# Designing a minibinder against the FAD assembly factor SdhE

The target is SdhE from Hyphomicrobiales: MNSQDVRLKRAYYRACHRGTKEMDWMLGRFAGAALETMNHDDLTTFEELIALPEPLIDAMLKGAAHADGSMADMIARIRRHHGMDTPTA

The starting design is a minibinder of 91 residues: PPDDDDDTRVVYVVVRYRDDDGNERAVIARAEVPRSAKSPRDILRALSGVTIPLPADRDPGGPLEVEVHVEREFIYFDLLGRRSSFRLRFR

The two are predicted to dock like this:
Amino acid sequence: MNSQDVRLKRAYYRACHRGTKEMDWMLGRFAGAALETMNHDDLTTFEELIALPEPLIDAMLKGAAHADGSMADMIARIRRHHGMDTPTA
Amino acid sequence: PPDDDDDTRVVYVVVRYRDDDGNERAVIARAEVPRSAKSPRDILRALSGVTIPLPADRDPGGPLEVEVHVEREFIYFDLLGRRSSFRLRFR
């Protein structure tokens, strides 16, 4: 197994093991669909995202915390994957 | 493209504030610090030139709480309504 494959499997494993069913699903489903098609910068950003503390990741996905640059783009991609752009009041 | 400055590591600066409605919010900024900056004081010194714009909906007199996430560590400090000065605290 080459080092890129190890890197991708590690990122996928970490995305799937967040400690709650909701976050496991949210990050794991996105990672399963998107990781192998990410370019170098996107994969680096995703790895940085999943290394952040769980409450901060949750806050960003819910819109209570705002990133900029590539982190904001990554959060938007995850939200779009799950259809979370709006809804409900 | 390769980074001309391989001597840096990525940090995330999280600034927590209260908005006009009293809700807790945060902005997150990515920065790079020299890998030689290992202590909290050195990391703070490396970040002293970084400006993090705060949203217009911030309560101007409200406290700012700042965390700096460096790999598995973070540094916490409190800015009492001032953007241009801050103090770090390990937790």

The site on the target has a helical part, where the acidic E48 accompanies the nonpolar A51, L56, M60 and M71, and a loop part, comprising L52, P53 and the stretch from A64 to D68. Every structure and outcome described here comes from computational prediction, and none is measured.

The second strand of the starting binder pairs with the target's loop through backbone hydrogen bonds, from binder A26 to A64 and H66 and from binder I28 to H66. Target E48 forms a hydrogen bond with binder Y12 and a salt bridge with binder R30, while binder V14 and H69 rest against target L56 and P53, respectively. Each mutant carries substitutions in the binder and is compared with its parent, the best design so far, called the baseline.

1. A29->R is predicted to be beneficial. The alanine, on the second strand, has no lasting contact with the target, whereas arginine lies against target D68 and forms a salt bridge with it. Binder R25 also gains a hydrogen bond to the backbone of target G63. The new charge pair is the likely source of the improvement, and this mutant becomes the baseline.

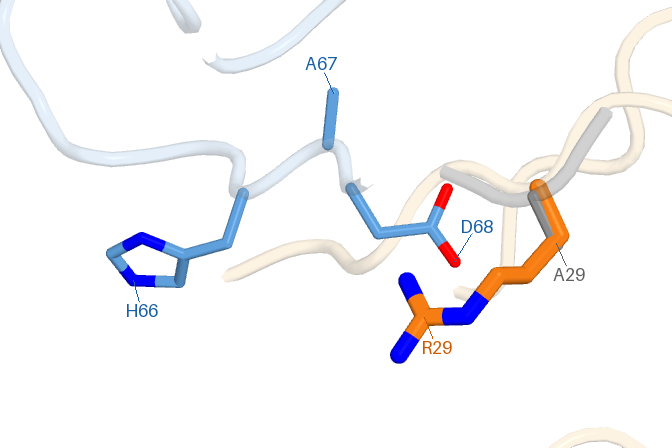
A29->R is shown with the old side chain in gray, the new one in orange and target H66, A67 and D68 in blue. These views use one predicted model apiece and draw its polar contacts as dashes; a bond that most other predictions lack is treated as absent in the text.

2. R29->Y gives a poorer predicted binder. Tyrosine only grazes target D68 and has no positive charge to sustain the salt bridge, which suggests that bulk alone is insufficient here. R29 stays.

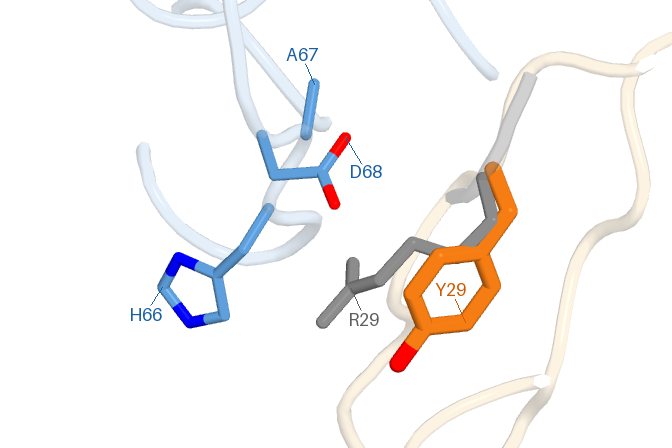
R29->Y is shown beside target H66, A67 and D68.

3. Y76->F is predicted to be neutral. This loop position makes no stable contact with the target, with or without the hydroxyl group, and the baseline keeps its tyrosine.

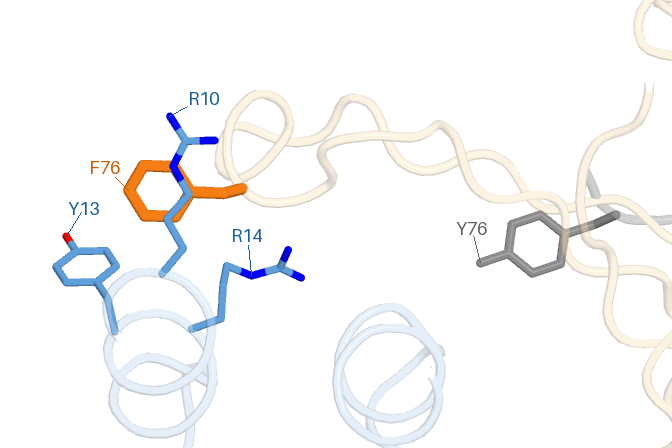
Y76->F appears with target R10, Y13 and R14, the old binder superimposed on the new pose.

4. The mutant R25->L/I28->V is superior by the score and becomes the baseline. On the second strand, position 25 exchanges its contacts with target G63 and A64 for packing against H66. The smaller V28 retains target M60, A67 and the backbone bond to H66, but no longer packs against L56, A65 or H66. Binder R29 gains a hydrogen bond to the H66 backbone, while binder A26 loses its bond to A64. The strand may sit better along the loop, although neither substitution can be credited alone.

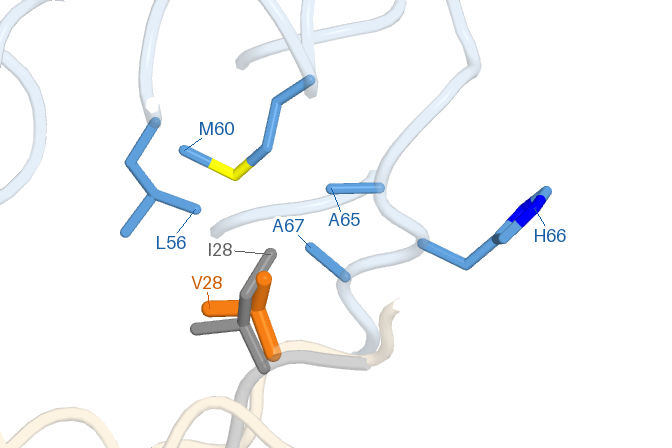
I28->V is shown among target L56, M60, A65, H66 and A67.

5. With R29->K/R30->G, the design is far less likely to bind, by the model, and is discarded. The two second-strand arginines form salt bridges with target D68 and E48 in the baseline, but the mutant cannot be placed reliably on the target. Lysine keeps the charge with fewer hydrogen-bond donors, while glycine removes a side chain and tends to destabilize strands. Either could contribute.

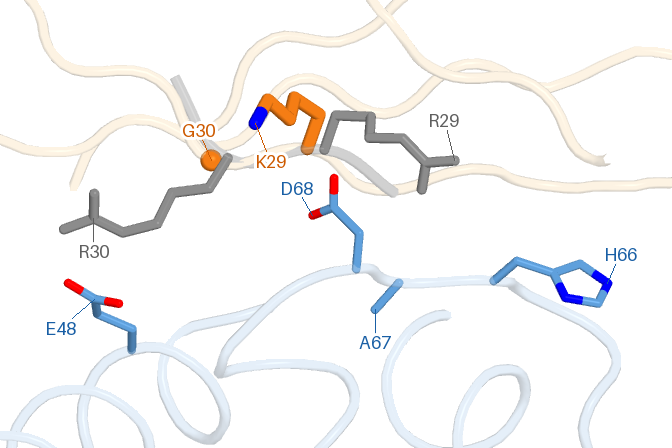
R29->K/R30->G is shown with target E48, H66, A67 and D68.

6. V14->F/R29->F is predicted to be strongly deleterious and is not retained. No dependable binding geometry emerges, so the new contacts are unknown. Phenylalanine cannot replace the salt bridge from R29 to target D68, and on the first strand it may be too large for the space where V14 meets target L56.

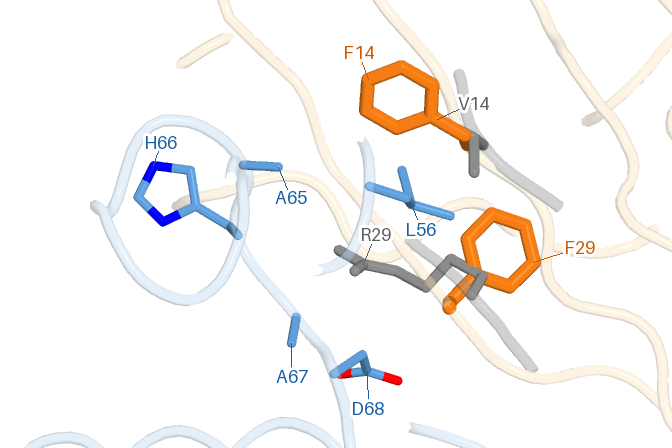
V14->F/R29->F is drawn with target L56, A65, H66, A67 and D68.

7. Y12->T/R16->Y yields a far poorer predicted binder, and the baseline stands. Both positions lie on the first strand, where Y12 hydrogen-bonds to target E48 and lies against E48, L52 and M71, while R16 merely brushes target L56. The mutant's placement is uncertain. Threonine is probably too short to do the work of the tyrosine, though the pair does not isolate that effect.

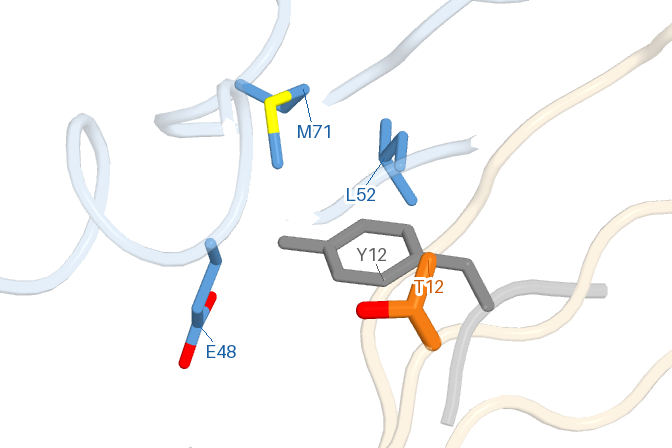
Y12->T is shown beside target E48, L52 and M71.

8. The A26->L mutant is predicted to bind more weakly. Leucine keeps alanine's contact with target A65 and its backbone bond to H66, and also reaches L56 and M60, but the binder sits differently on the target. The larger side chain may force a less favorable fit despite the added contacts. It is not carried forward.

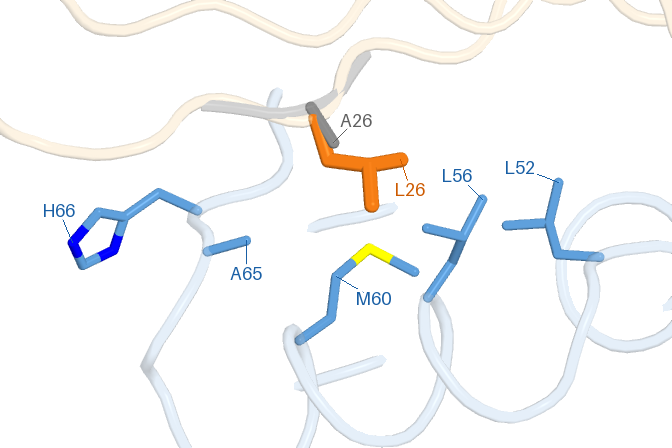
A26->L appears with target L52, L56, M60, A65 and H66, the old binder superimposed on the new pose.

9. R72->Q is inferior by the score. In the baseline this loop arginine lies near target R18, another positive charge, and the glutamine makes only glancing contact with target A51. Removing a repulsion would be expected to help, so the contacts do not explain the result. R72 remains.

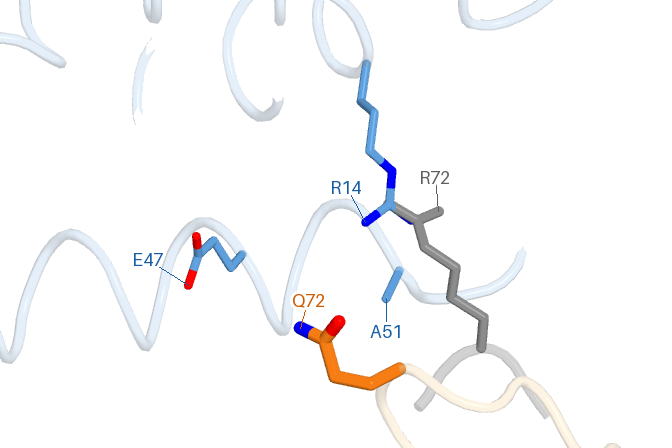
R72->Q appears with target R14, E47 and A51, the old binder overlaid on the new pose.

10. A26->T/E71->L produces a better predicted binder, which becomes the baseline. Threonine, a residue well suited to strands, preserves the contact with target A65 and the backbone bond to H66. In a binder loop, E71 has no persistent partner, whereas L71 settles against target E48, A51 and L52. Replacing an acid with a nonpolar group near E48 plausibly helps, but the two substitutions are not tested separately.

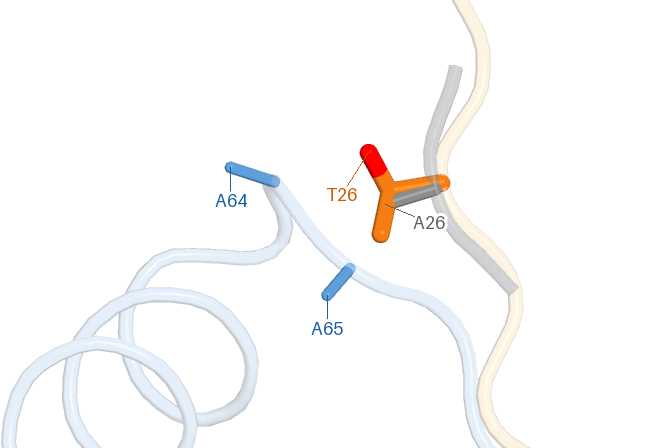
A26->T is shown next to target A64 and A65.

11. E24->R leaves predicted binding about the same. Although the position belongs to the second strand, neither side chain engages the target, and the charge reversal is not adopted.

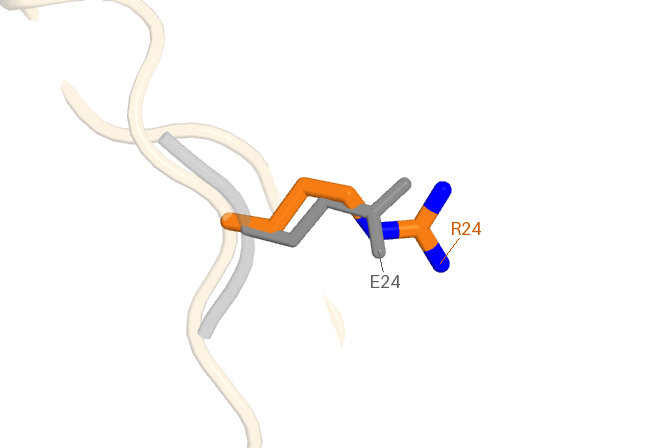
E24->R is shown with no target residue near enough to draw.

12. For V10->P, the predicted effect is neutral. Proline touches target E48 from the first strand as valine does, and binder L25 loses its contact with target H66 at no evident cost. The baseline keeps V10.

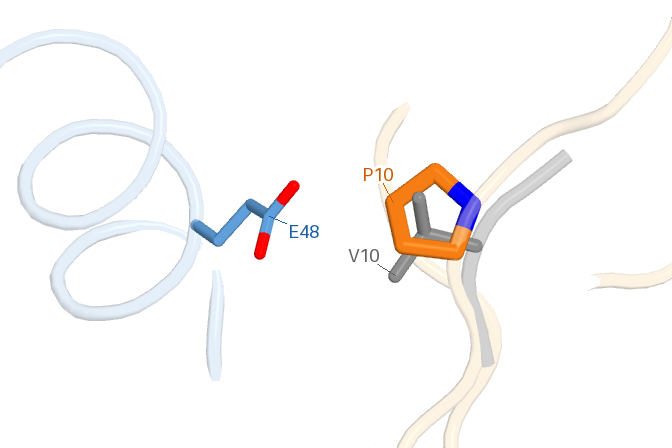
V10->P is shown against target E48.

13. D20->R makes the design less likely to bind, by the model, and is dropped. Neither residue at this loop position holds a contact with the target. Binder L25 parts from target H66, but the same loss is tolerated in mutant 12, so the cause is unclear.

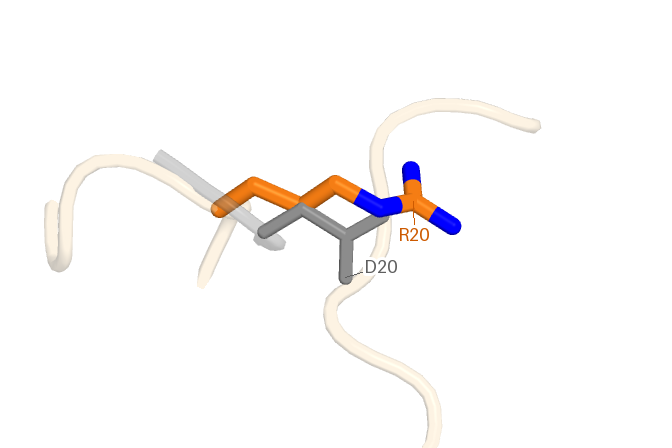
D20->R is drawn without target residues, none being close by.

14. V10->W/T26->E is far inferior by the score and is set aside. In the baseline, V10 touches target E48 and T26 lies along target A65 and H66; the mutant finds no well-defined position. Tryptophan may crowd the first strand's contact, or glutamate may bring a charge too near the nonpolar L56 and M60 of the target.

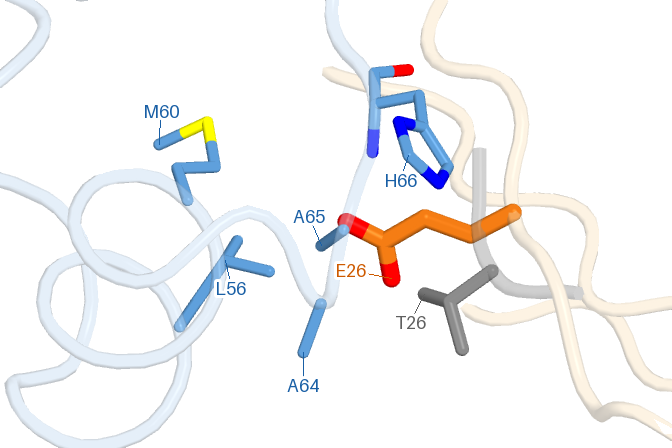
T26->E appears with target L56, M60, A64, A65 and H66, the mutant superimposed on the earlier design's pose.

15. The D4->P/V50->R mutant is about as likely to bind as the baseline, by the model. Both positions are in loops and lack a regular target partner before and after substitution. Neither change is kept.

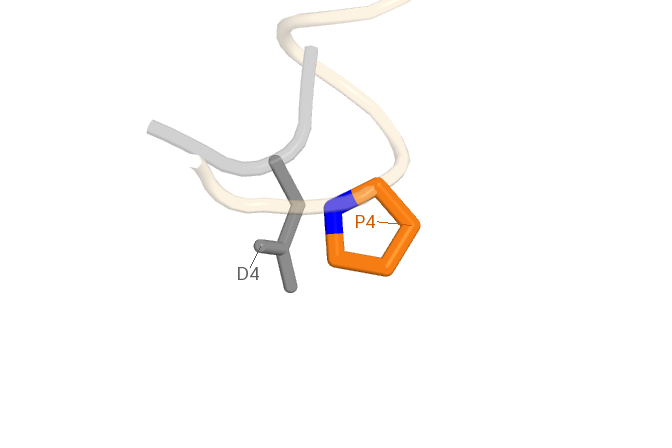
D4->P is shown with the old binder overlaid on the new pose and no target residue in range.

16. V10->P/I52->V is predicted to be deleterious and is rejected. Position 10 still meets target E48, and position 52, on the third strand, makes no consistent target contact in either form. Since V10->P alone is neutral, the cost probably comes from I52->V or from the combination, for reasons the contacts do not reveal.

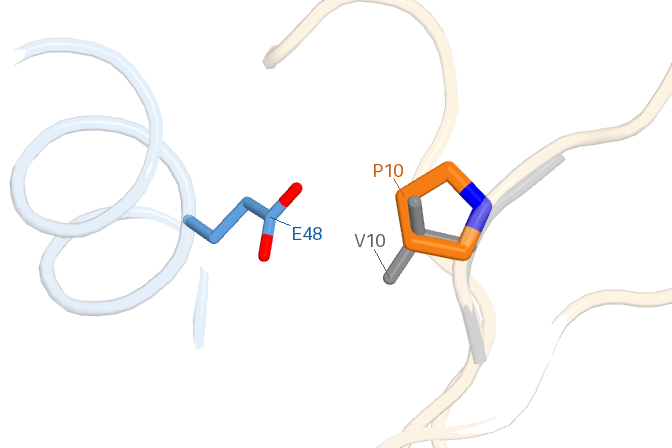
V10->P is drawn beside target E48.

17. D42->E/L80->R is neither superior nor inferior by the score. These positions, in the first helix and a loop, do not engage the target in either design. The contact between binder L25 and target H66 again disappears without apparent penalty, and the baseline is unchanged.

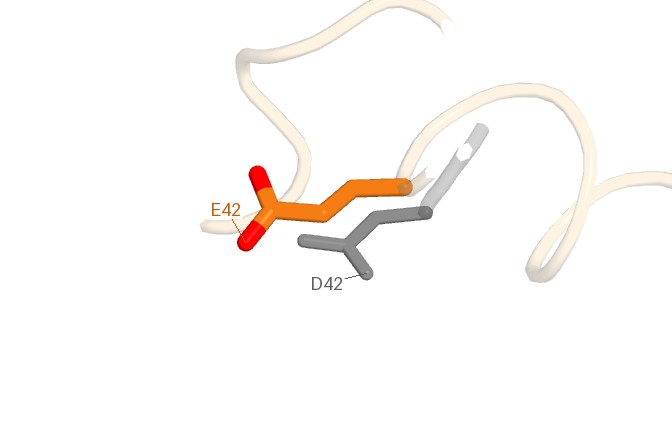
D42->E is shown with no target residue close enough to include.

18. With G62->A/S84->T, the design is predicted to bind more weakly, so neither substitution is retained. Both loop positions lack stable target contacts throughout. Binder L25 loses its packing against target H66, but neutral mutants share that loss, which leaves the outcome unexplained.

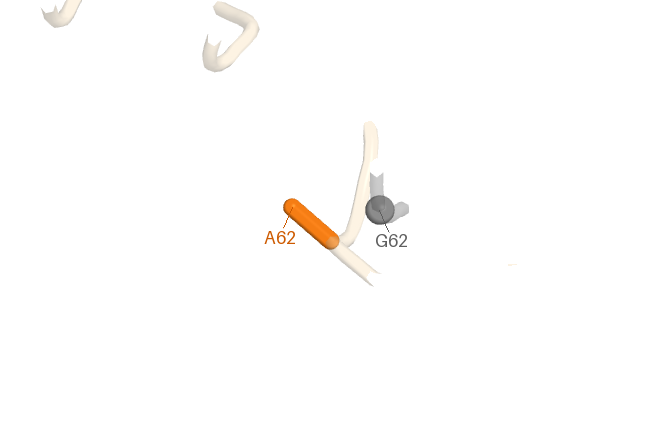
G62->A is shown alone, with the target out of drawing range.

19. R29->Y, now made in the current baseline, is a poorer predicted binder. The arginine's salt bridge to target D68 and its hydrogen bond to the H66 backbone give way to a faint contact with D68. The agreement with mutant 2 supports a role for the charge pair, and R29 is kept.

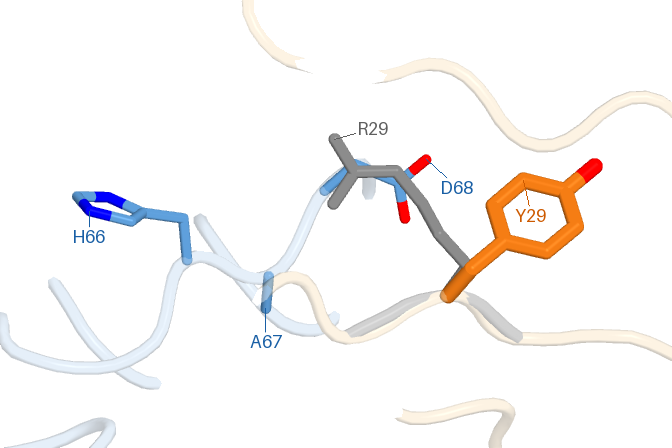
R29->Y is drawn alongside target H66, A67 and D68.

The best design overall is mutant 10, which carries R25->L/A26->T/I28->V/A29->R/E71->L relative to the start. It is a far better predicted binder than the starting design, and its interface is modelled with confidence.

Its sequence is: PPDDDDDTRVVYVVVRYRDDDGNELTVVRRAEVPRSAKSPRDILRALSGVTIPLPADRDPGGPLEVEVHVLREFIYFDLLGRRSSFRLRFR

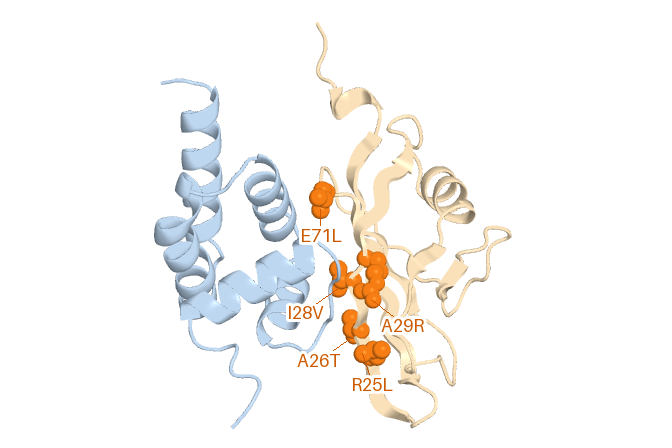
The final complex is shown with the target in pale blue, the binder in pale orange and the side chains that differ from the start as orange spheres.

Against this target, the predictions favor a binder strand that pairs with the backbone of target H66 through positions 26 and 28. Compact side chains suit it, with threonine at 26 against target A65 and valine at 28 against M60 and A67. Arginine at binder position 29, facing target D68, has the most direct support, while the contact from binder L25 to H66 appears dispensable.

Around target E48, the favored design supplies a salt bridge from R30, a hydrogen bond and an aromatic ring from Y12, and nonpolar packing from V10 and L71, the last also covering target A51 and L52. Binder V14 on target L56 and binder H69 on target P53 complete the interface.

The predictions disfavor aromatic residues at binder position 29, leucine at 26 and glutamine at 72. The largest predicted losses come from paired substitutions that remove R30 or Y12, enlarge V14 while removing R29, or combine tryptophan at 10 with an acid at 26, although individual contributions remain unresolved. Substitutions confined to positions without target contacts bring no predicted gain and sometimes carry a cost.